# Substitutions in a minibinder against the ribonuclease P protein component

The starting design was a helical minibinder of 87 residues, modelled against an arginine- and lysine-rich face of the ribonuclease P protein component.

Target sequence: MLAGAHRITTGDDYKLVVRRGVRVVGPHLVTYLRRNSDGVSVRFGFIVAKNVGDAVRRNRVRRRLKAASFDLLASTRPGTDVVIRALPSATNAPWSTLHTELAEALEKFQRTSGSSPAGKTQSSIRSAR

Starting binder sequence: HPSVFEELVEFLGTFSLKEFQTHAKGLVEIMKKNGFISEEFFERLMKSLKSEEIRKLIYETFEKMSEKQLDKIFDEFMKYLLEDENQ

Binder helix 1 lay against target Val18, Arg19, Arg20, Arg23 and Tyr32, while the following loop and helix 2 met target Arg85 and Asn51. Helix 5 ran along the target helix bearing Tyr14 and Lys15, and the binder's tail reached target Arg58 and Arg62.

All structures and binding effects described here came from computational prediction, not experiment. Each mutant was built on and compared with the baseline, the best design up to that point.

## 1. Glu83Asp + Glu85Gln

In the binder's tail, Glu83 had no lasting target contact and Glu85 formed a salt bridge with target Arg62. Predicted affinity was about level with the baseline, which was retained. Gln85 hydrogen-bonded to the backbone of target Phe46 and Val48 and rested against Ile47 and Arg62. These gains may have offset the loss of the bridges from binder positions 84 and 85 to target Arg62.

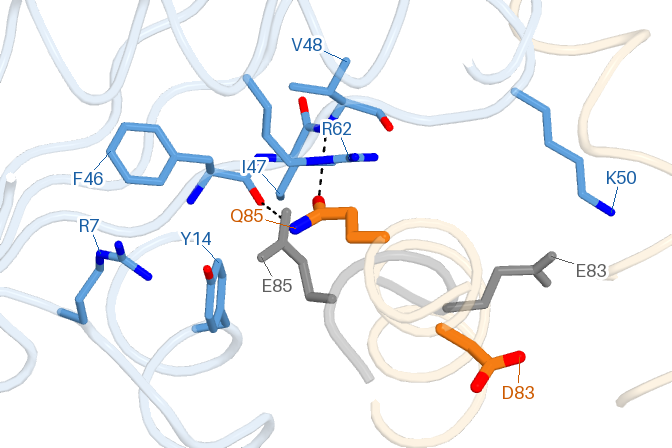
Glu83Asp + Glu85Gln near target Phe46, Val48 and Arg62, with old side chains gray, new ones orange and target residues blue. In every panel, a dashed line is a polar contact in that particular model; the text goes by what most predictions agree on, which may be fewer bonds.

## 2. Phe15Tyr + His23Ser

Binder Phe15, in the loop after helix 1, leaned on target Arg85, and His23 in helix 2 packed against and hydrogen-bonded to target Asn51. Together the substitutions compromised modelled affinity. Tyr15 kept its contact, but Ser23 only grazed target Asn51, probably being too short. Binder Asp71 also lost its bridge to target Lys15.

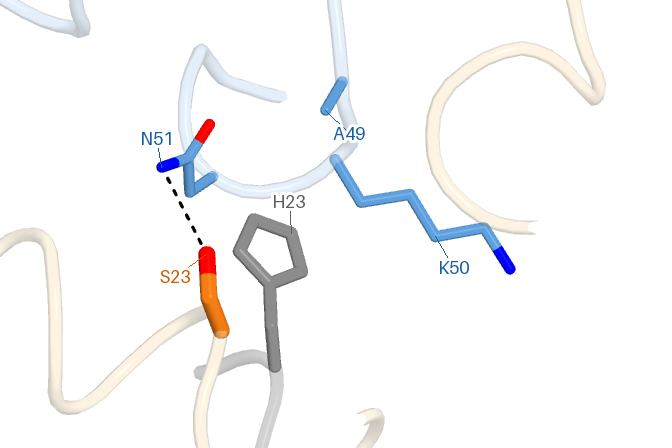
His23Ser beside target Ala49, Lys50 and Asn51.

## 3. Phe11Tyr + Glu19Ala

Binder Phe11 in helix 1 sat against target Val18 and Tyr32, while Glu19 in helix 2 bridged to target Arg85, hydrogen-bonded to Asn51 and touched Pro88. Predicted binding deteriorated sharply. The mutant could not be placed reliably on the target. Removing a charge pair or adding a hydroxyl at a nonpolar contact could each have contributed.

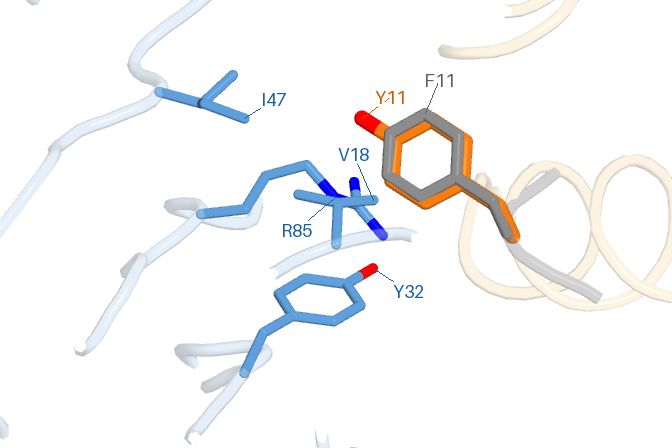
Phe11Tyr among target Val18, Tyr32, Ile47 and Arg85.

## 4. Asp71Asn + Asp75Asn

Both aspartates, on binder helix 5, formed salt bridges with target Lys15, and Asp71 also paired with target Arg19. The computed verdict was strongly detrimental, and no dependable binding mode emerged. Asparagine keeps the size of aspartate without its charge, which suggested that negative charge mattered at one or both positions.

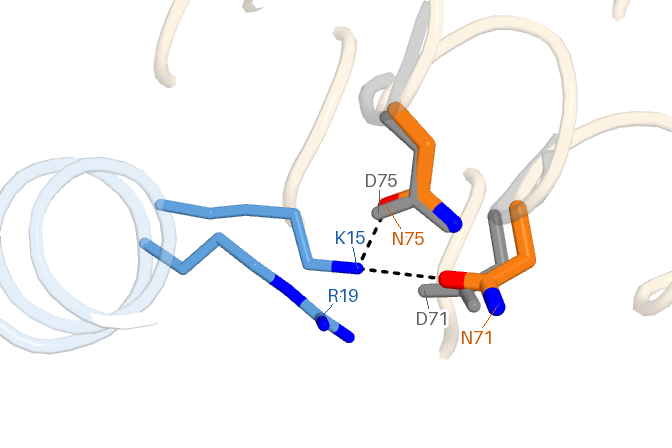
Asp71Asn + Asp75Asn opposite target Lys15 and Arg19.

## 5. Glu7Trp + Phe15Glu

Binder Glu7 in helix 1 paired with target Arg19 and Arg20, and Phe15 rested on target Arg85. Predicted affinity fell below the baseline. Trp7 touched target Val18 instead, while Glu15 bridged to target Arg85 and hydrogen-bonded to Asn51. Binder Phe11 shifted from target Val18 and Tyr32 to Arg85. The new contacts apparently did not repay the lost bridges and aromatic packing.

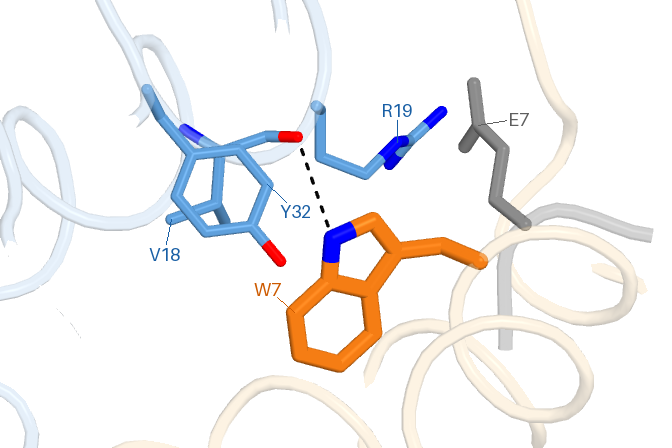
Glu7Trp near target Val18, Arg19 and Tyr32, with the old binder laid onto the new pose.

## 6. Glu19Lys

This substitution reversed the charge of the binder glutamate paired with target Arg85. Modelled affinity was severely compromised, and the binder's position became uncertain. A lysine facing an arginine would probably turn attraction into repulsion, and this change alone sufficed to unsettle the model.

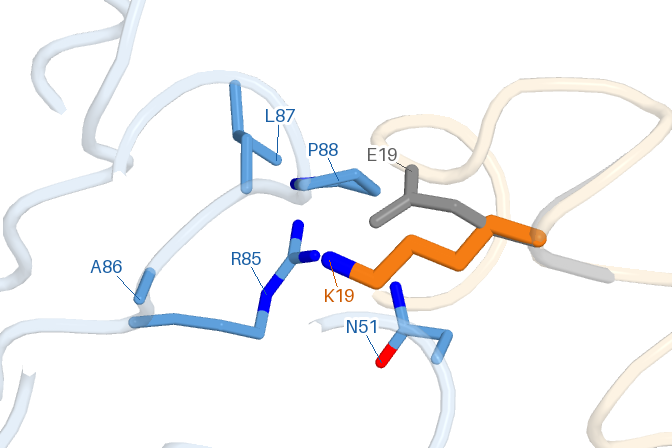
Glu19Lys near target Asn51, Arg85 and Pro88, with the mutant laid onto the earlier pose.

## 7. Phe11Met + Met78Phe

Binder Phe11 contacted target Val18 and Tyr32, and Met78 in helix 5 lay against target Tyr14 and Lys15. Binding was predicted to worsen greatly, with no trustworthy complex to inspect. Both sites remained hydrophobic, so side-chain shape probably mattered at one or both: a rigid ring and a flexible chain fill space differently.

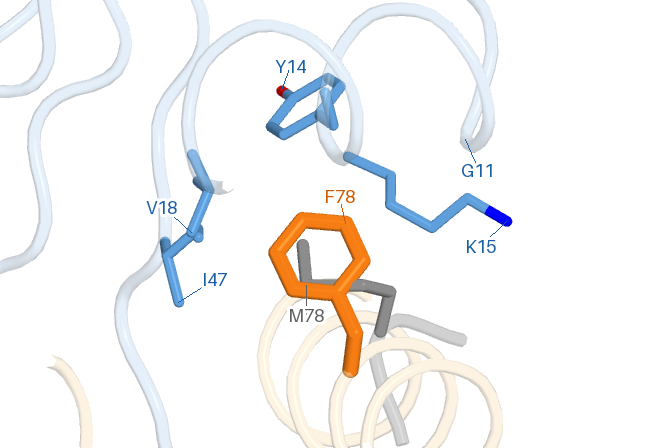
Met78Phe beside target Tyr14, Lys15 and Val18.

## 8. Asp75Gln

Binder Asp75 bridged to target Lys15 but also lay near the like-charged target Asp12. The substitution was computed to be highly detrimental, leaving the binding mode unresolved. Attraction to the lysine probably outweighed any repulsion from the aspartate, although the extra length of glutamine may also have hurt.

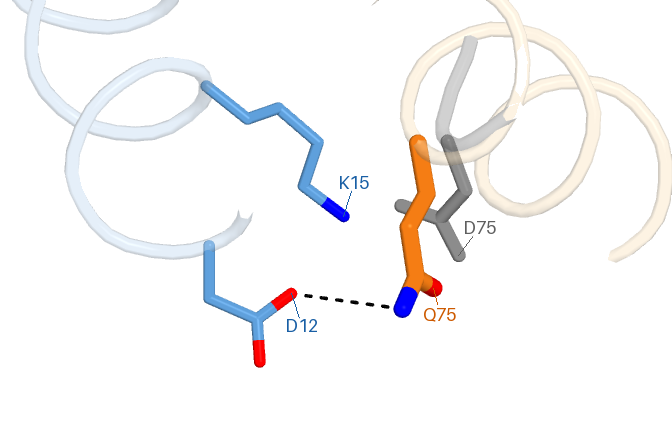
Asp75Gln with target Asp12 and Lys15.

## 9. Phe15Glu + Leu81Ile

Binder Phe15 lay against target Arg85, while Leu81 in helix 5 only brushed target Ile47 and Ala49. Expected affinity dropped far below the baseline, and no contacts could be assigned with confidence. Both mutants carrying Glu15 had fared poorly, consistent with a preference for a ring there, but neither isolated that substitution.

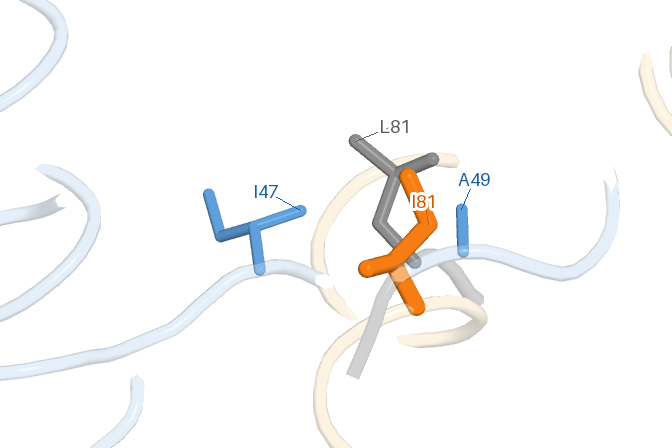
Leu81Ile near target Ile47 and Ala49.

## 10. Glu7Asp + Glu85Asn

Binder Glu7 bridged to target Arg19 and Arg20, and Glu85 to target Arg62. Together the substitutions improved predicted affinity, and the mutant became the baseline. Asp7 kept its bridges, while Asn85 exchanged the charge pair for hydrogen bonds to target Tyr14 and the Phe46 backbone. Binder Leu81 also settled against target Ile47. Shorter side chains may have cost less flexibility on binding, though the two effects were not separated.

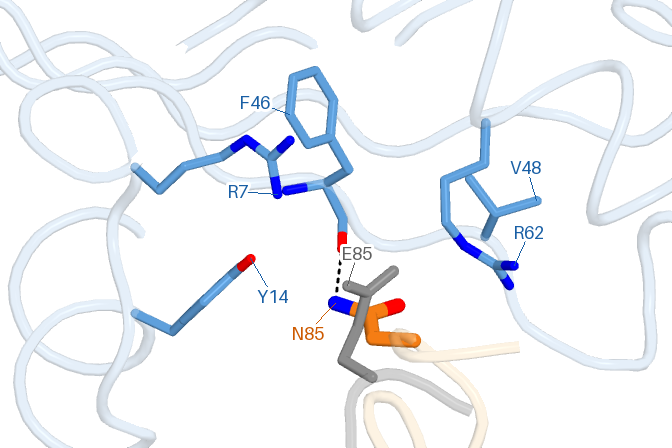
Glu85Asn among target Tyr14, Phe46 and Arg62.

## 11. Thr22Ser

In the new baseline, Thr22 of binder helix 2 pressed against target Lys50 and Asn51. Modelled binding improved, and the substitution was carried forward. Ser22 hydrogen-bonded to target Asn51, which binder Glu19 released. Removing the methyl group plausibly let the hydroxyl find a better orientation at this polar site.

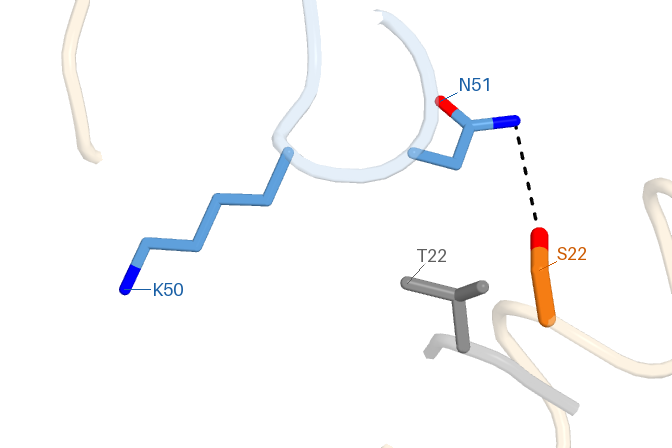
Thr22Ser beside target Lys50 and Asn51.

## 12. Pro2Glu + Ser22Thr

Pro2, near the binder's N terminus, scarcely reached target Arg19 and Arg20, and Ser22 hydrogen-bonded to target Asn51. The predicted effect was strongly detrimental. Glu2 remained peripheral, while Thr22 gave up the hydrogen bond and again lay against target Lys50 and Asn51. Undoing the preceding gain probably contributed, but the contacts did not explain so large a fall.

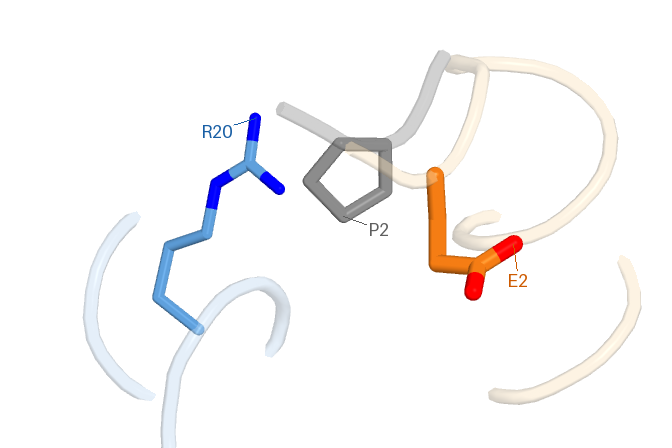
Pro2Glu near target Arg20.

## 13. Ser22Gln + His23Tyr

These neighbours on binder helix 2 both hydrogen-bonded to target Asn51. Relative to the baseline, computed affinity was greatly lowered. Yet both replacements still hydrogen-bonded to that residue, Tyr23 also touched target Ala49, and binder Glu83 gained a bridge to target Lys50. The contacts offered no explanation, although the bulkier pair may have fitted less easily.

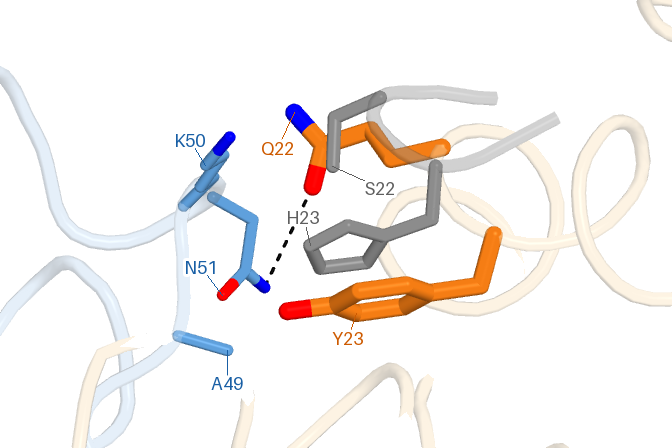
Ser22Gln + His23Tyr facing target Ala49, Lys50 and Asn51.

## 14. Val4Met + Arg44Glu

Binder Val4 in helix 1 made only glancing contact with target Arg19, and Arg44 in helix 3 had no persistent target partner. The pair gave improved predicted affinity and entered the baseline. Met4 lay against target Arg19, while Glu44 made no stable contact. The longer nonpolar side chain, a more negative binder facing a basic target, or both could have been responsible.

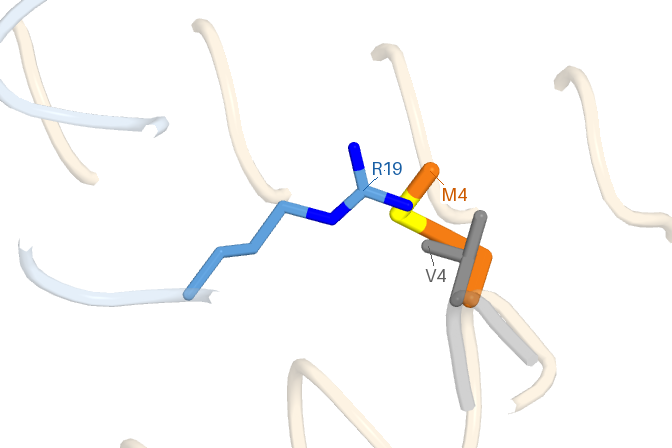
Val4Met beside target Arg19.

## 15. Phe11Ile + Phe15Val

Binder Phe11 covered target Val18 and Tyr32, and Phe15 lay on target Arg85. Predicted binding deteriorated steeply. Ile11 retained only target Val18, and Val15 hardly reached target Arg85. Binder Thr14 also lost contact with target Arg23 and Tyr32, and Asp7 its bridge to target Arg20. The smaller, branched side chains probably could not span the surface covered by the rings.

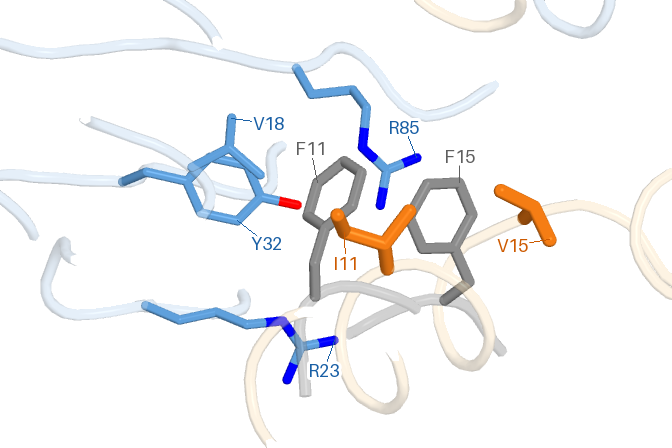
Phe11Ile + Phe15Val among target Val18, Arg23, Tyr32 and Arg85.

## 16. Glu19Gln

In this baseline, binder Glu19 engaged the target through its salt bridge with Arg85. The modelled verdict was severely detrimental. Gln19 lost the bridge and rested against target Pro88. Because glutamine is nearly the same size as glutamate, the result pointed to a need for the negative charge itself.

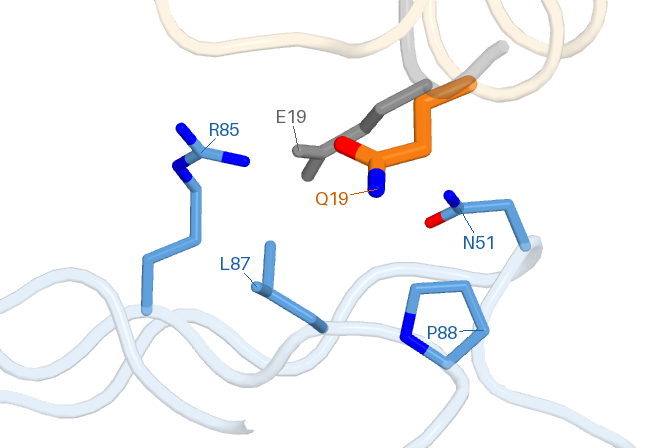
Glu19Gln near target Asn51, Arg85 and Pro88.

## 17. Asn86Gly

Asn86, in the binder's tail, only skimmed target Asn59 and Arg62. Predicted affinity was essentially unchanged, and the substitution was not kept. Gly86 had no lasting contact with the target, and the side chain it replaced had probably contributed little.

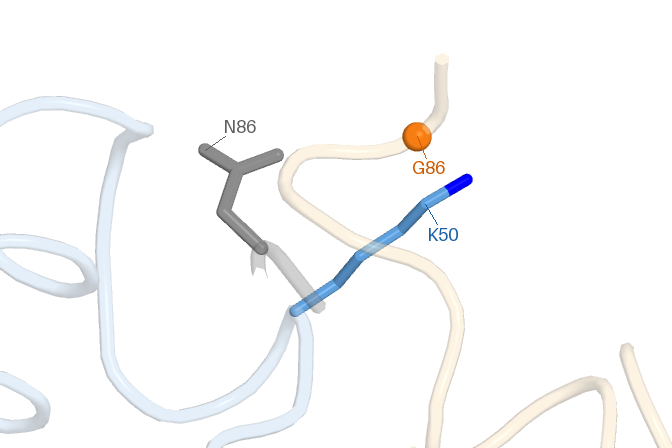
Asn86Gly and target Lys50, with the old binder laid onto the new pose.

## 18. Asp7Glu + Glu19Asp

Binder Asp7 paired with target Arg19 and Arg20, and Glu19 with target Arg85. Exchanging the two acids compromised computed affinity. Glu7 maintained its bridges, whereas Asp19 lost the bridge to target Arg85. Position 19 therefore seemed to need reach as well as charge, although the longer side chain at position 7 may have shared in the loss.

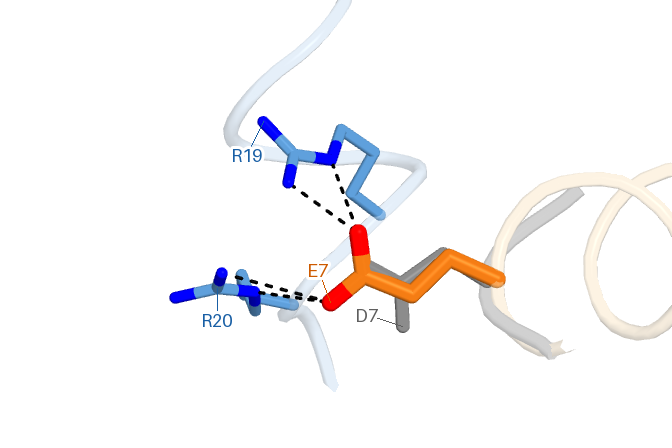
Asp7Glu opposite target Arg19 and Arg20.

## 19. Phe15Leu + Asp84Glu

Binder Phe15 leaned on target Arg85, and Asp84 in the tail bridged to target Arg58. Predicted binding worsened greatly, and no reliable arrangement of the complex was obtained. Losing the flat ring beside the arginine or lengthening the acid could have been the cause, but the two could not be distinguished.

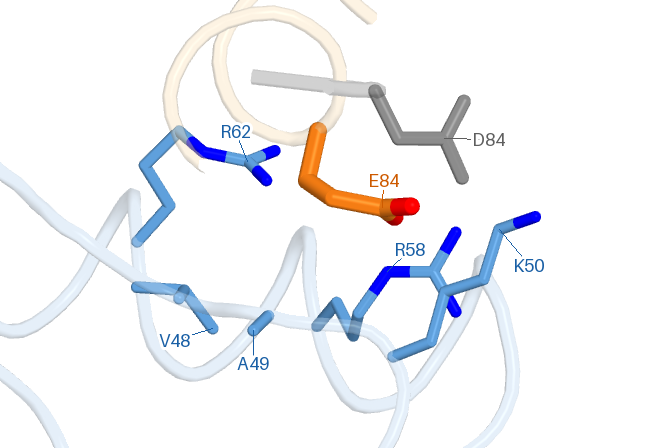
Asp84Glu near target Lys50, Arg58 and Arg62.

## The best design and what the target favored

The best design was mutant 14, which carried Val4Met + Glu7Asp + Thr22Ser + Arg44Glu + Glu85Asn relative to the start. It was predicted to bind far better than the starting design, with a confidently modelled interface.

Final binder sequence: HPSMFEDLVEFLGTFSLKEFQSHAKGLVEIMKKNGFISEEFFEELMKSLKSEEIRKLIYETFEKMSEKQLDKIFDEFMKYLLEDNNQ

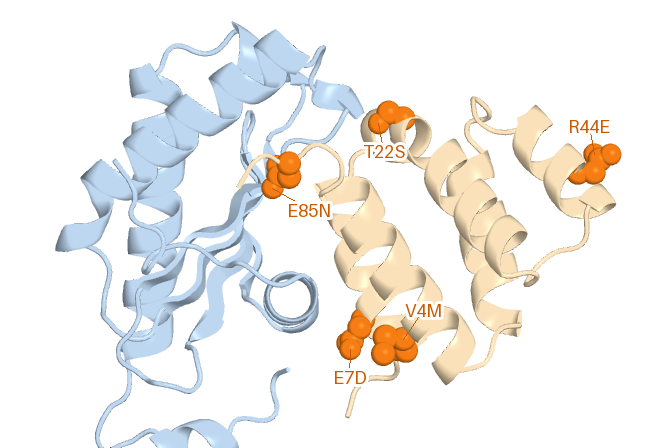
The final complex, with the target pale blue, the binder pale orange and side chains that differ from the start as orange spheres.

The predictions favored acids placed precisely against the target's basic residues. The evidence was clearest for binder Glu19 facing target Arg85 and binder Asp75 facing target Lys15, where single substitutions caused large losses. Binder Asp7, Glu10, Asp71 and Asp84 extended this pattern.

Among these charges, the favored designs kept binder Phe11 against target Val18 and Tyr32, and binder Phe15 against target Arg85, although neither ring was replaced alone. Binder Met4, Phe74, Met78 and Leu82 supplied nonpolar cover along the target helix from Tyr14 to Arg19. At target Asn51, the predictions favored a small hydroxyl side chain, binder Ser22, alongside His23. Position 85 accepted a neutral amide that hydrogen-bonded to the target backbone.

The predictions argued against neutralizing binder positions 19 or 75, or reversing the charge at 19. With less certainty, because the substitutions came in pairs, they also disfavored shortening Glu19, replacing the phenylalanines at 11 and 15, and adding bulk at 22 and 23.